Researcher: The target is the S-Ena type endospore appendage from Bacillales, possibly just one domain of it: MKKLICIHRCVPINQKCDDTTTQTYFYVASNSNIKNPSGTITIINNSKSCTMHITVSNSVNGHEEIDVAPNSSFTAIVANIESVKILCKGQSNNDLYCTGSMQLDIHYTLMF

The starting design is a 73-residue minibinder: DDEIEEIKKIFKKLLSKLKKKKIKQVIFFFFPKNDGNGRQSYEIFFIFQRDGEVVVIKLVVFKVNEQVQEEEQ

What is the site like?

Modeller: It is mostly β-strand, with hydrophobic residues such as Ile5, Ile7, Phe26, Tyr27 and Tyr108, charged ones such as Arg9 and Lys85, and a loop carrying Asn31 and Ile34. The starting binder has no reliable placement on it. All structures and outcomes here are computed predictions, and none comes from an assay.

Researcher: What does F29A do, in the binder's first strand?

Modeller: It is predicted to impair binding. The mutation cuts an aromatic side chain down to a methyl group, but neither version docks convincingly, so contacts cannot explain the decline.

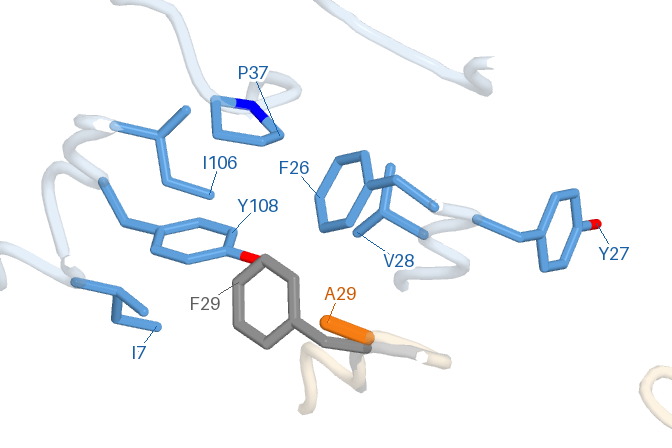
F29A near target Ile7, Phe26, Val28 and Tyr108, with the old side chain gray, the new one orange and target residues blue. In every panel, a dashed line is a polar contact in that particular model; the text follows the consensus of the predictions, so the two can differ.

Researcher: And V26Y, in the same strand?

Modeller: Predicted binding is essentially unchanged. Where the valine had no defined position, the tyrosine lies against target Ser30 and Asn31, and its backbone hydrogen-bonds to that of Asn31. This brings no overall gain, so valine stays.

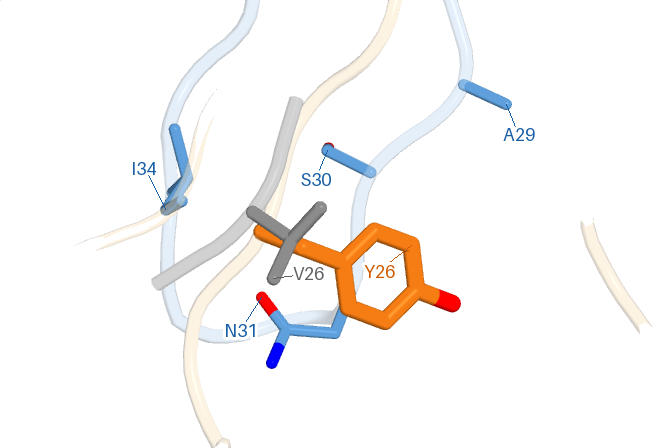
V26Y with target Ala29, Ser30, Asn31 and Ile34.

Researcher: What about F45L, in the second strand?

Modeller: It performs about as well as the start in silico. The smaller leucine only grazes target Arg9, and the mutation is not kept.

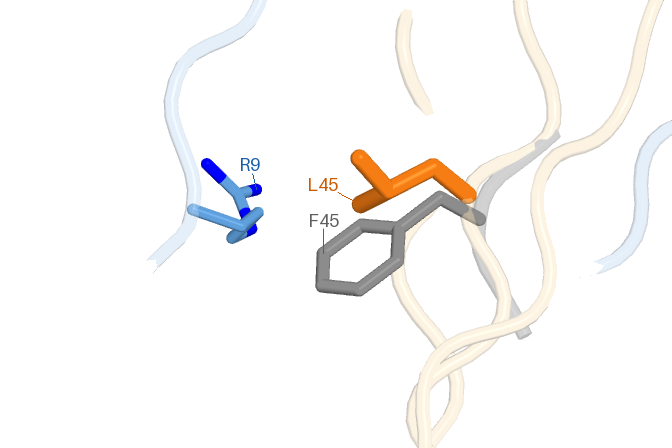
F45L with target Arg9.

Researcher: Suppose V26E and F28H go into the first strand together.

Modeller: The pair is predicted to destabilize the complex. Both replace hydrophobic side chains with polar ones, but with no trustworthy placement, neither can be singled out.

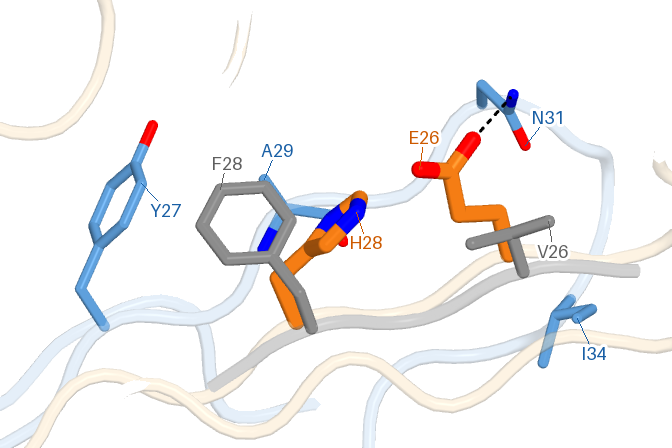
V26E and F28H with target Tyr27, Ala29, Asn31 and Ile34.

Researcher: How about L15I in the helix, with E43L and I47L in the second strand?

Modeller: That variant underperforms in silico. It reshapes two aliphatic side chains and removes a charge. The docking remains uncertain and offers no explanation, and the start is still the current lead.

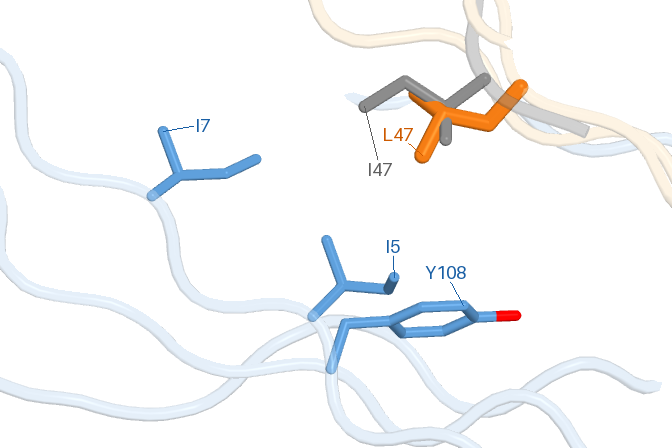
I47L with target Ile5, Ile7 and Tyr108.

Researcher: What happens with I4E, early in the helix?

Modeller: It is predicted to stabilize the complex. The binder now has a defined position, with Glu4 resting against target Tyr27 and Lys85 and forming a salt bridge to the lysine. Isoleucine cannot pair with that positive charge, which probably explains the gain. This variant becomes the current lead.

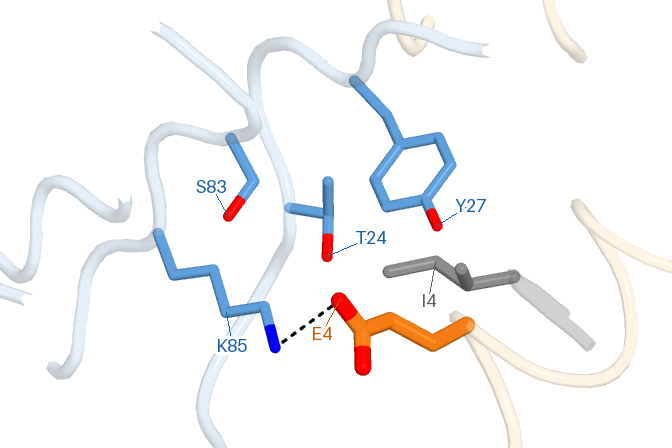
I4E with target Thr24, Tyr27, Ser83 and Lys85.

Researcher: And Q49K, in the second strand?

Modeller: It outperforms the current lead in silico and is carried forward. Glutamine and lysine both lie against target Phe112, so the visible changes are elsewhere. Binder Gln25 gains contact with target Ile34, Phe45 with Ile7, and Val54 with Ile5, while binder Val26 no longer leans on Asn31. The benefit may come from a small shift in how the sheet sits.

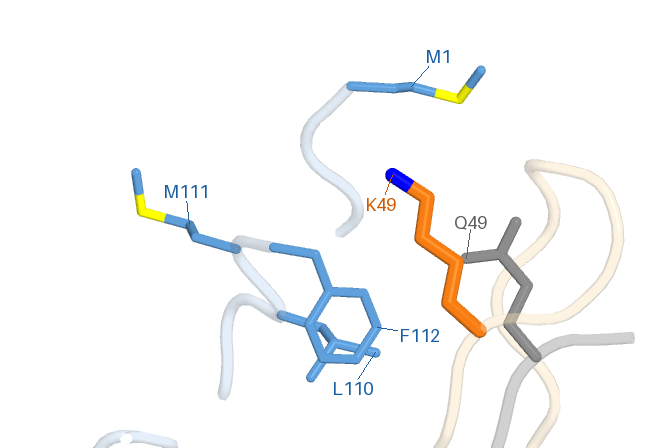
Q49K with target Leu110, Met111 and Phe112.

Researcher: What does I27S do, in the first strand?

Modeller: It is predicted to impair binding severely. Binder Ile27 nestles among target Val28, Ser30, Ile34 and Tyr108, and with serine the binder can no longer be placed reliably. In this sequence, the lost hydrophobic bulk apparently goes uncompensated.

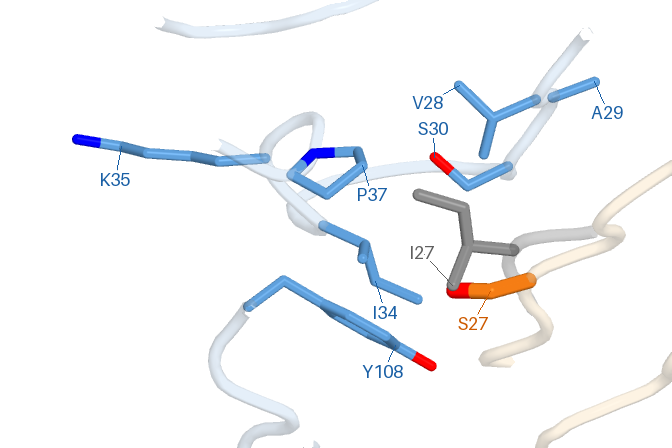
I27S with target Val28, Ser30, Ile34 and Tyr108.

Researcher: How does E53K fare, in the third strand?

Modeller: This charge reversal underperforms in silico. Neither side chain makes lasting contact with the target, yet binder Gln25 loses target Ile34 and binder Val56 loses Ile5. The effect seems indirect, and its cause is unclear.

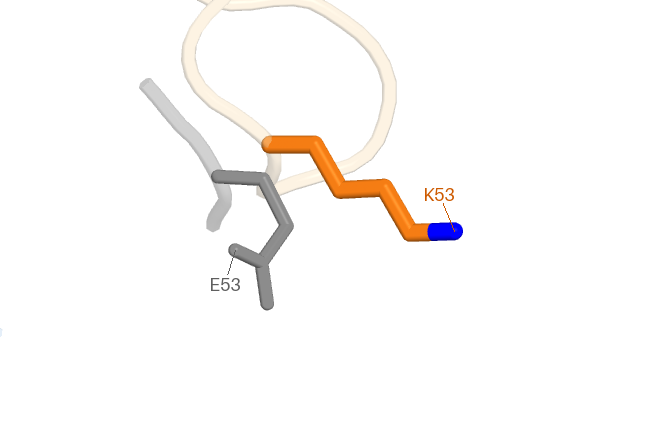
E53K, with no target residue close enough to be drawn.

Researcher: What about I7L in the helix with V56F in the third strand?

Modeller: Together they are predicted to destabilize the complex. Leucine keeps the isoleucine's contact with target Tyr27, but phenylalanine loses the valine's contact with Ile5. Binder Val54 moves from target Ile5 toward Phe112, and the Gln25 and Phe45 contacts gained with Q49K disappear. The ring may be too bulky there, though neither mutation appears alone.

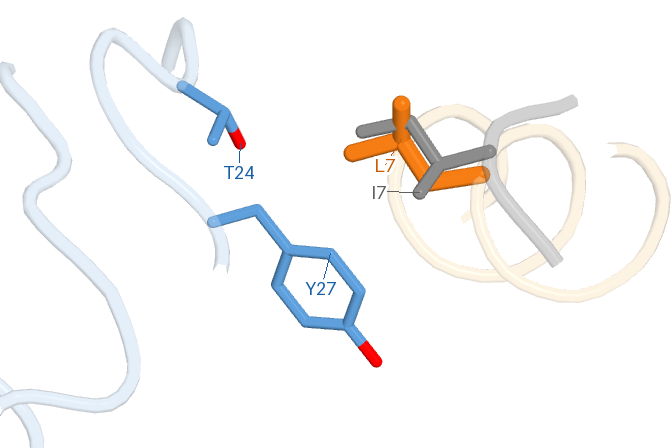
I7L with target Thr24 and Tyr27.

Researcher: And F31I in the first strand with K49P in the second?

Modeller: Predicted binding is strongly impaired. Binder Phe31 touches target Arg9, Phe26 and Leu104, and isoleucine trades Leu104 for Val11. Pro49 keeps target Phe112 and adds Leu110, but proline lacks a backbone NH and tends to distort strands. In the binder's helix, Glu3 also loses target Thr24 and Glu4 loses Tyr27. Either mutation could be responsible.

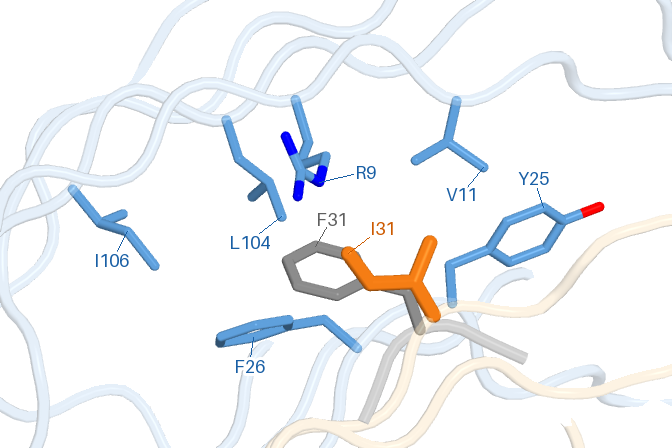
F31I with target Arg9, Val11, Phe26 and Leu104.

Researcher: What of L15R, V26D and V54A, spanning the helix and sheet?

Modeller: The predicted stability of the complex hardly changes. Arg15 keeps the leucine's contact with target Asn31. Asp26 loses the valine's backbone hydrogen bond to Asn31 and only brushes that region, while Ala54 keeps target Lys3 but gives up Ile5 and Leu110. Gains elsewhere may compensate: binder Asp1 forms a salt bridge with target Lys85, Phe30 meets Ala29, and Ile47 meets Tyr108. The current lead stays.

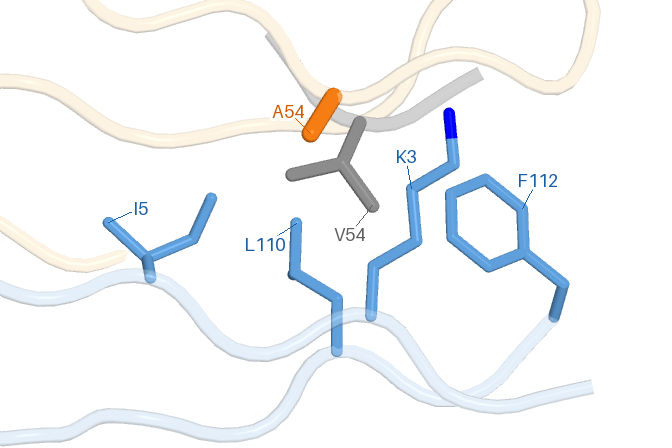
V54A with target Lys3, Ile5, Leu110 and Phe112.

Researcher: What does F29A do in the current lead?

Modeller: It is predicted to destabilize the complex greatly. Binder Phe29 fills a hydrophobic patch made of target Ile7, Phe26, Val28, Pro37, Ile106 and Tyr108. Alanine is too small to cover it, and the docking becomes uncertain. The ring looks like a central anchor, consistent with the earlier F29A result.

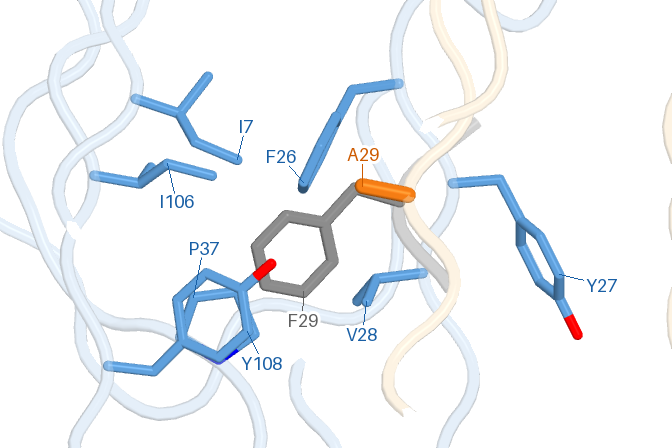
F29A with target Ile7, Phe26, Val28, Pro37, Ile106 and Tyr108.

Researcher: And I27S together with its neighbour F28I?

Modeller: The pair is predicted to improve binding and becomes the current lead. Ser27 gives up much of the isoleucine's packing but hydrogen-bonds to target Ser30 and still touches Tyr108. Ile28 keeps the backbone bond to target Ala29 while losing the phenylalanine's packing against it. The helix shifts too: binder Glu4 gains a hydrogen bond to target Ser83, Ile7 reaches Thr24, and Lys8 replaces Glu4 against Tyr27. Binder Glu3 stops packing against target Thr24, and Phe11 leaves Ser30.

Since I27S alone fares so poorly in the same background, the serine seems to depend on F28I, perhaps because a smaller neighbour lets the binder settle differently.

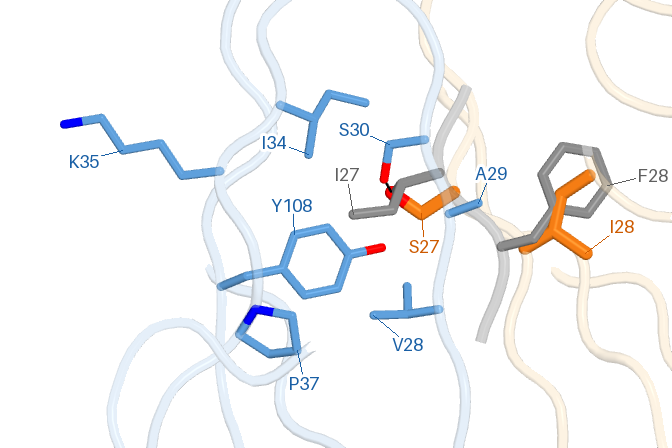
I27S and F28I with target Val28, Ala29, Ser30, Ile34 and Tyr108.

Researcher: How do F29A, F30I and P32Y fare, all in the first strand?

Modeller: They underperform in silico. Ala29 retains only target Phe26 from the hydrophobic patch. Ile30 keeps its backbone bond to target Tyr27 but loses the ring's packing against Thr24 and Tyr27. Tyr32 leaves target Val11, spreads along Thr24 to Tyr27 and adds a backbone bond to Tyr25. Binder Ser27 gains contacts, while Glu4 loses target Ser83 and its packing against Lys85. The additions may cushion the loss of the phenylalanines, but the roles cannot be separated.

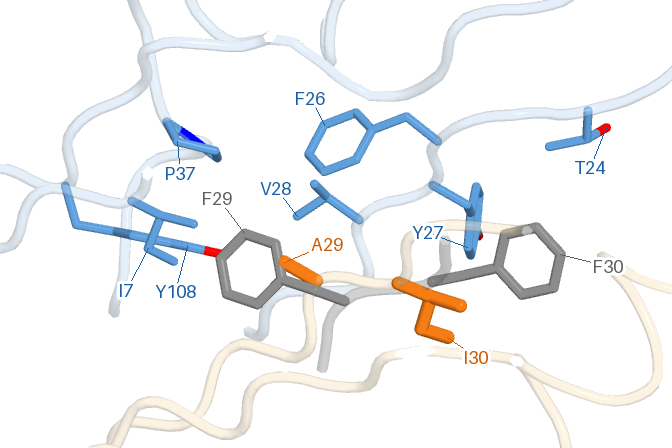
F29A and F30I with target Ile7, Thr24, Phe26, Tyr27 and Tyr108.

Researcher: What about V54A by itself?

Modeller: It is predicted to impair binding sharply. Binder Val54 rests against target Lys3 and Ile5, and with alanine no dependable placement remains. Its branched side chain probably helps seat this end of the sheet. The earlier, neutral variant containing V54A had other mutations and a different background, which may have masked the cost.

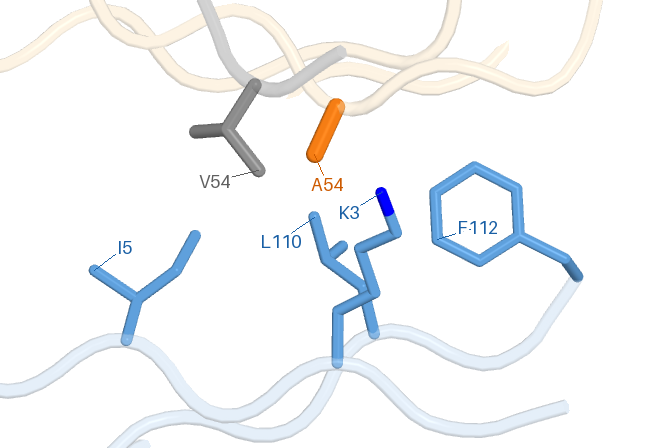
V54A with target Lys3, Ile5, Leu110 and Phe112.

Researcher: And E3S in the helix, with F45L and F48L in the second strand?

Modeller: This combination is predicted to stabilize the complex and becomes the current lead. Ser3 keeps a hydrogen bond to target Thr24, though not the glutamate's bond to its backbone. Leu45 only skims target Ile7 and Arg9, where phenylalanine lay against Arg9, and Leu48 loses a faint contact with Leu110. Binder Ile47 gains target Ile7, while Ser27 leaves Tyr108. These contacts do not clearly explain the gain, and no single mutation can be credited.

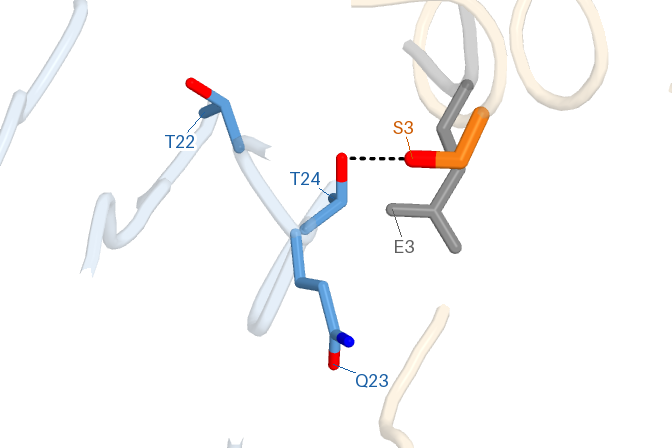
E3S with target Thr22, Gln23 and Thr24.

Researcher: What happens with K8R and F11Y in the helix, plus E43L in the second strand?

Modeller: The variant underperforms badly in silico. In the current lead, Lys8 touches target Tyr27, Phe11 covers Tyr27 and Ala29, and Glu43 forms a salt bridge with Arg9. The variant has no credible docking. Leucine cannot make that salt bridge, and E43L also appears in an earlier underperforming variant, but the helix mutations could contribute too.

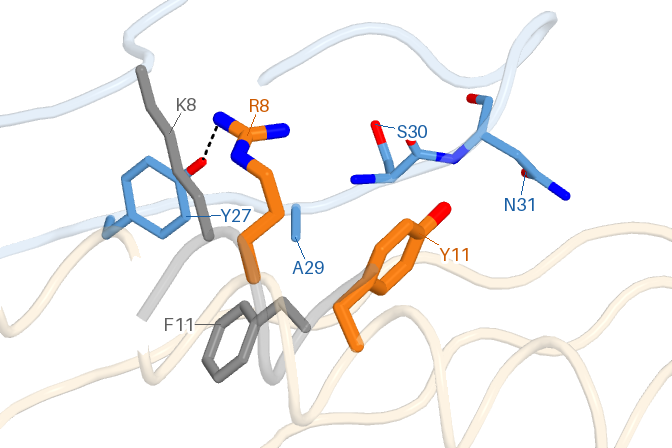
F11Y and K8R with target Tyr27, Ala29, Ser30 and Asn31.

Researcher: Which design is best overall?

Modeller: The one carrying E3S, I4E, I27S, F28I, F45L, F48L and Q49K. It far outperforms the start in silico, and its interface is predicted with confidence. Its sequence is: DDSEEEIKKIFKKLLSKLKKKKIKQVSIFFFPKNDGNGRQSYEILFILKRDGEVVVIKLVVFKVNEQVQEEEQ

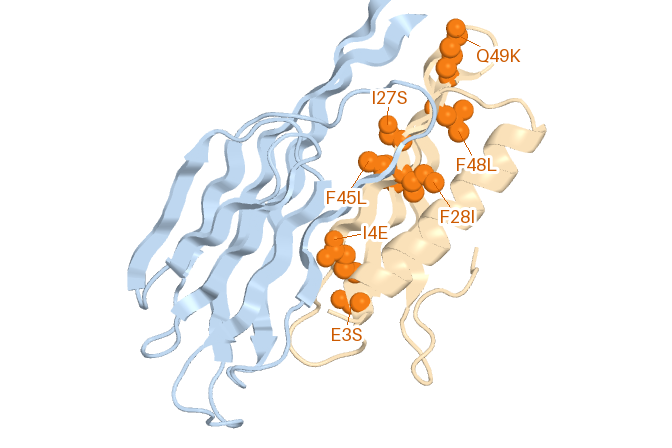
The final complex, with the target pale blue, the binder pale orange and side chains that differ from the start as orange spheres.

Researcher: So what does this target want from a binder?

Modeller: The predictions favor a strand that pairs with the target's, through backbone bonds from binder positions 26, 28 and 30 to target Asn31, Ala29 and Tyr27. That strand needs a large hydrophobic side chain at 29, here phenylalanine, over target Ile7, Phe26, Val28 and Tyr108. Binder Phe30 and Phe31 extend the packing, while Ile47 and Val54 cover target Ile5.

The helix lays Ile7, Lys8 and Phe11 over target Tyr27. Around this core, the predictions favor an acid at binder position 4 for target Lys85 and lysine at 49 beside Phe112. They also support, less directly, an acid at 43 for Arg9 and a hydrogen-bonding side chain at 3 for Thr24.

They disfavor alanine at 29, lysine at 53, alanine alone at 54, and serine at 27 unless F28I accompanies it. Proline at 49 and phenylalanine at 56 are suspect as well, though each appears only alongside another mutation.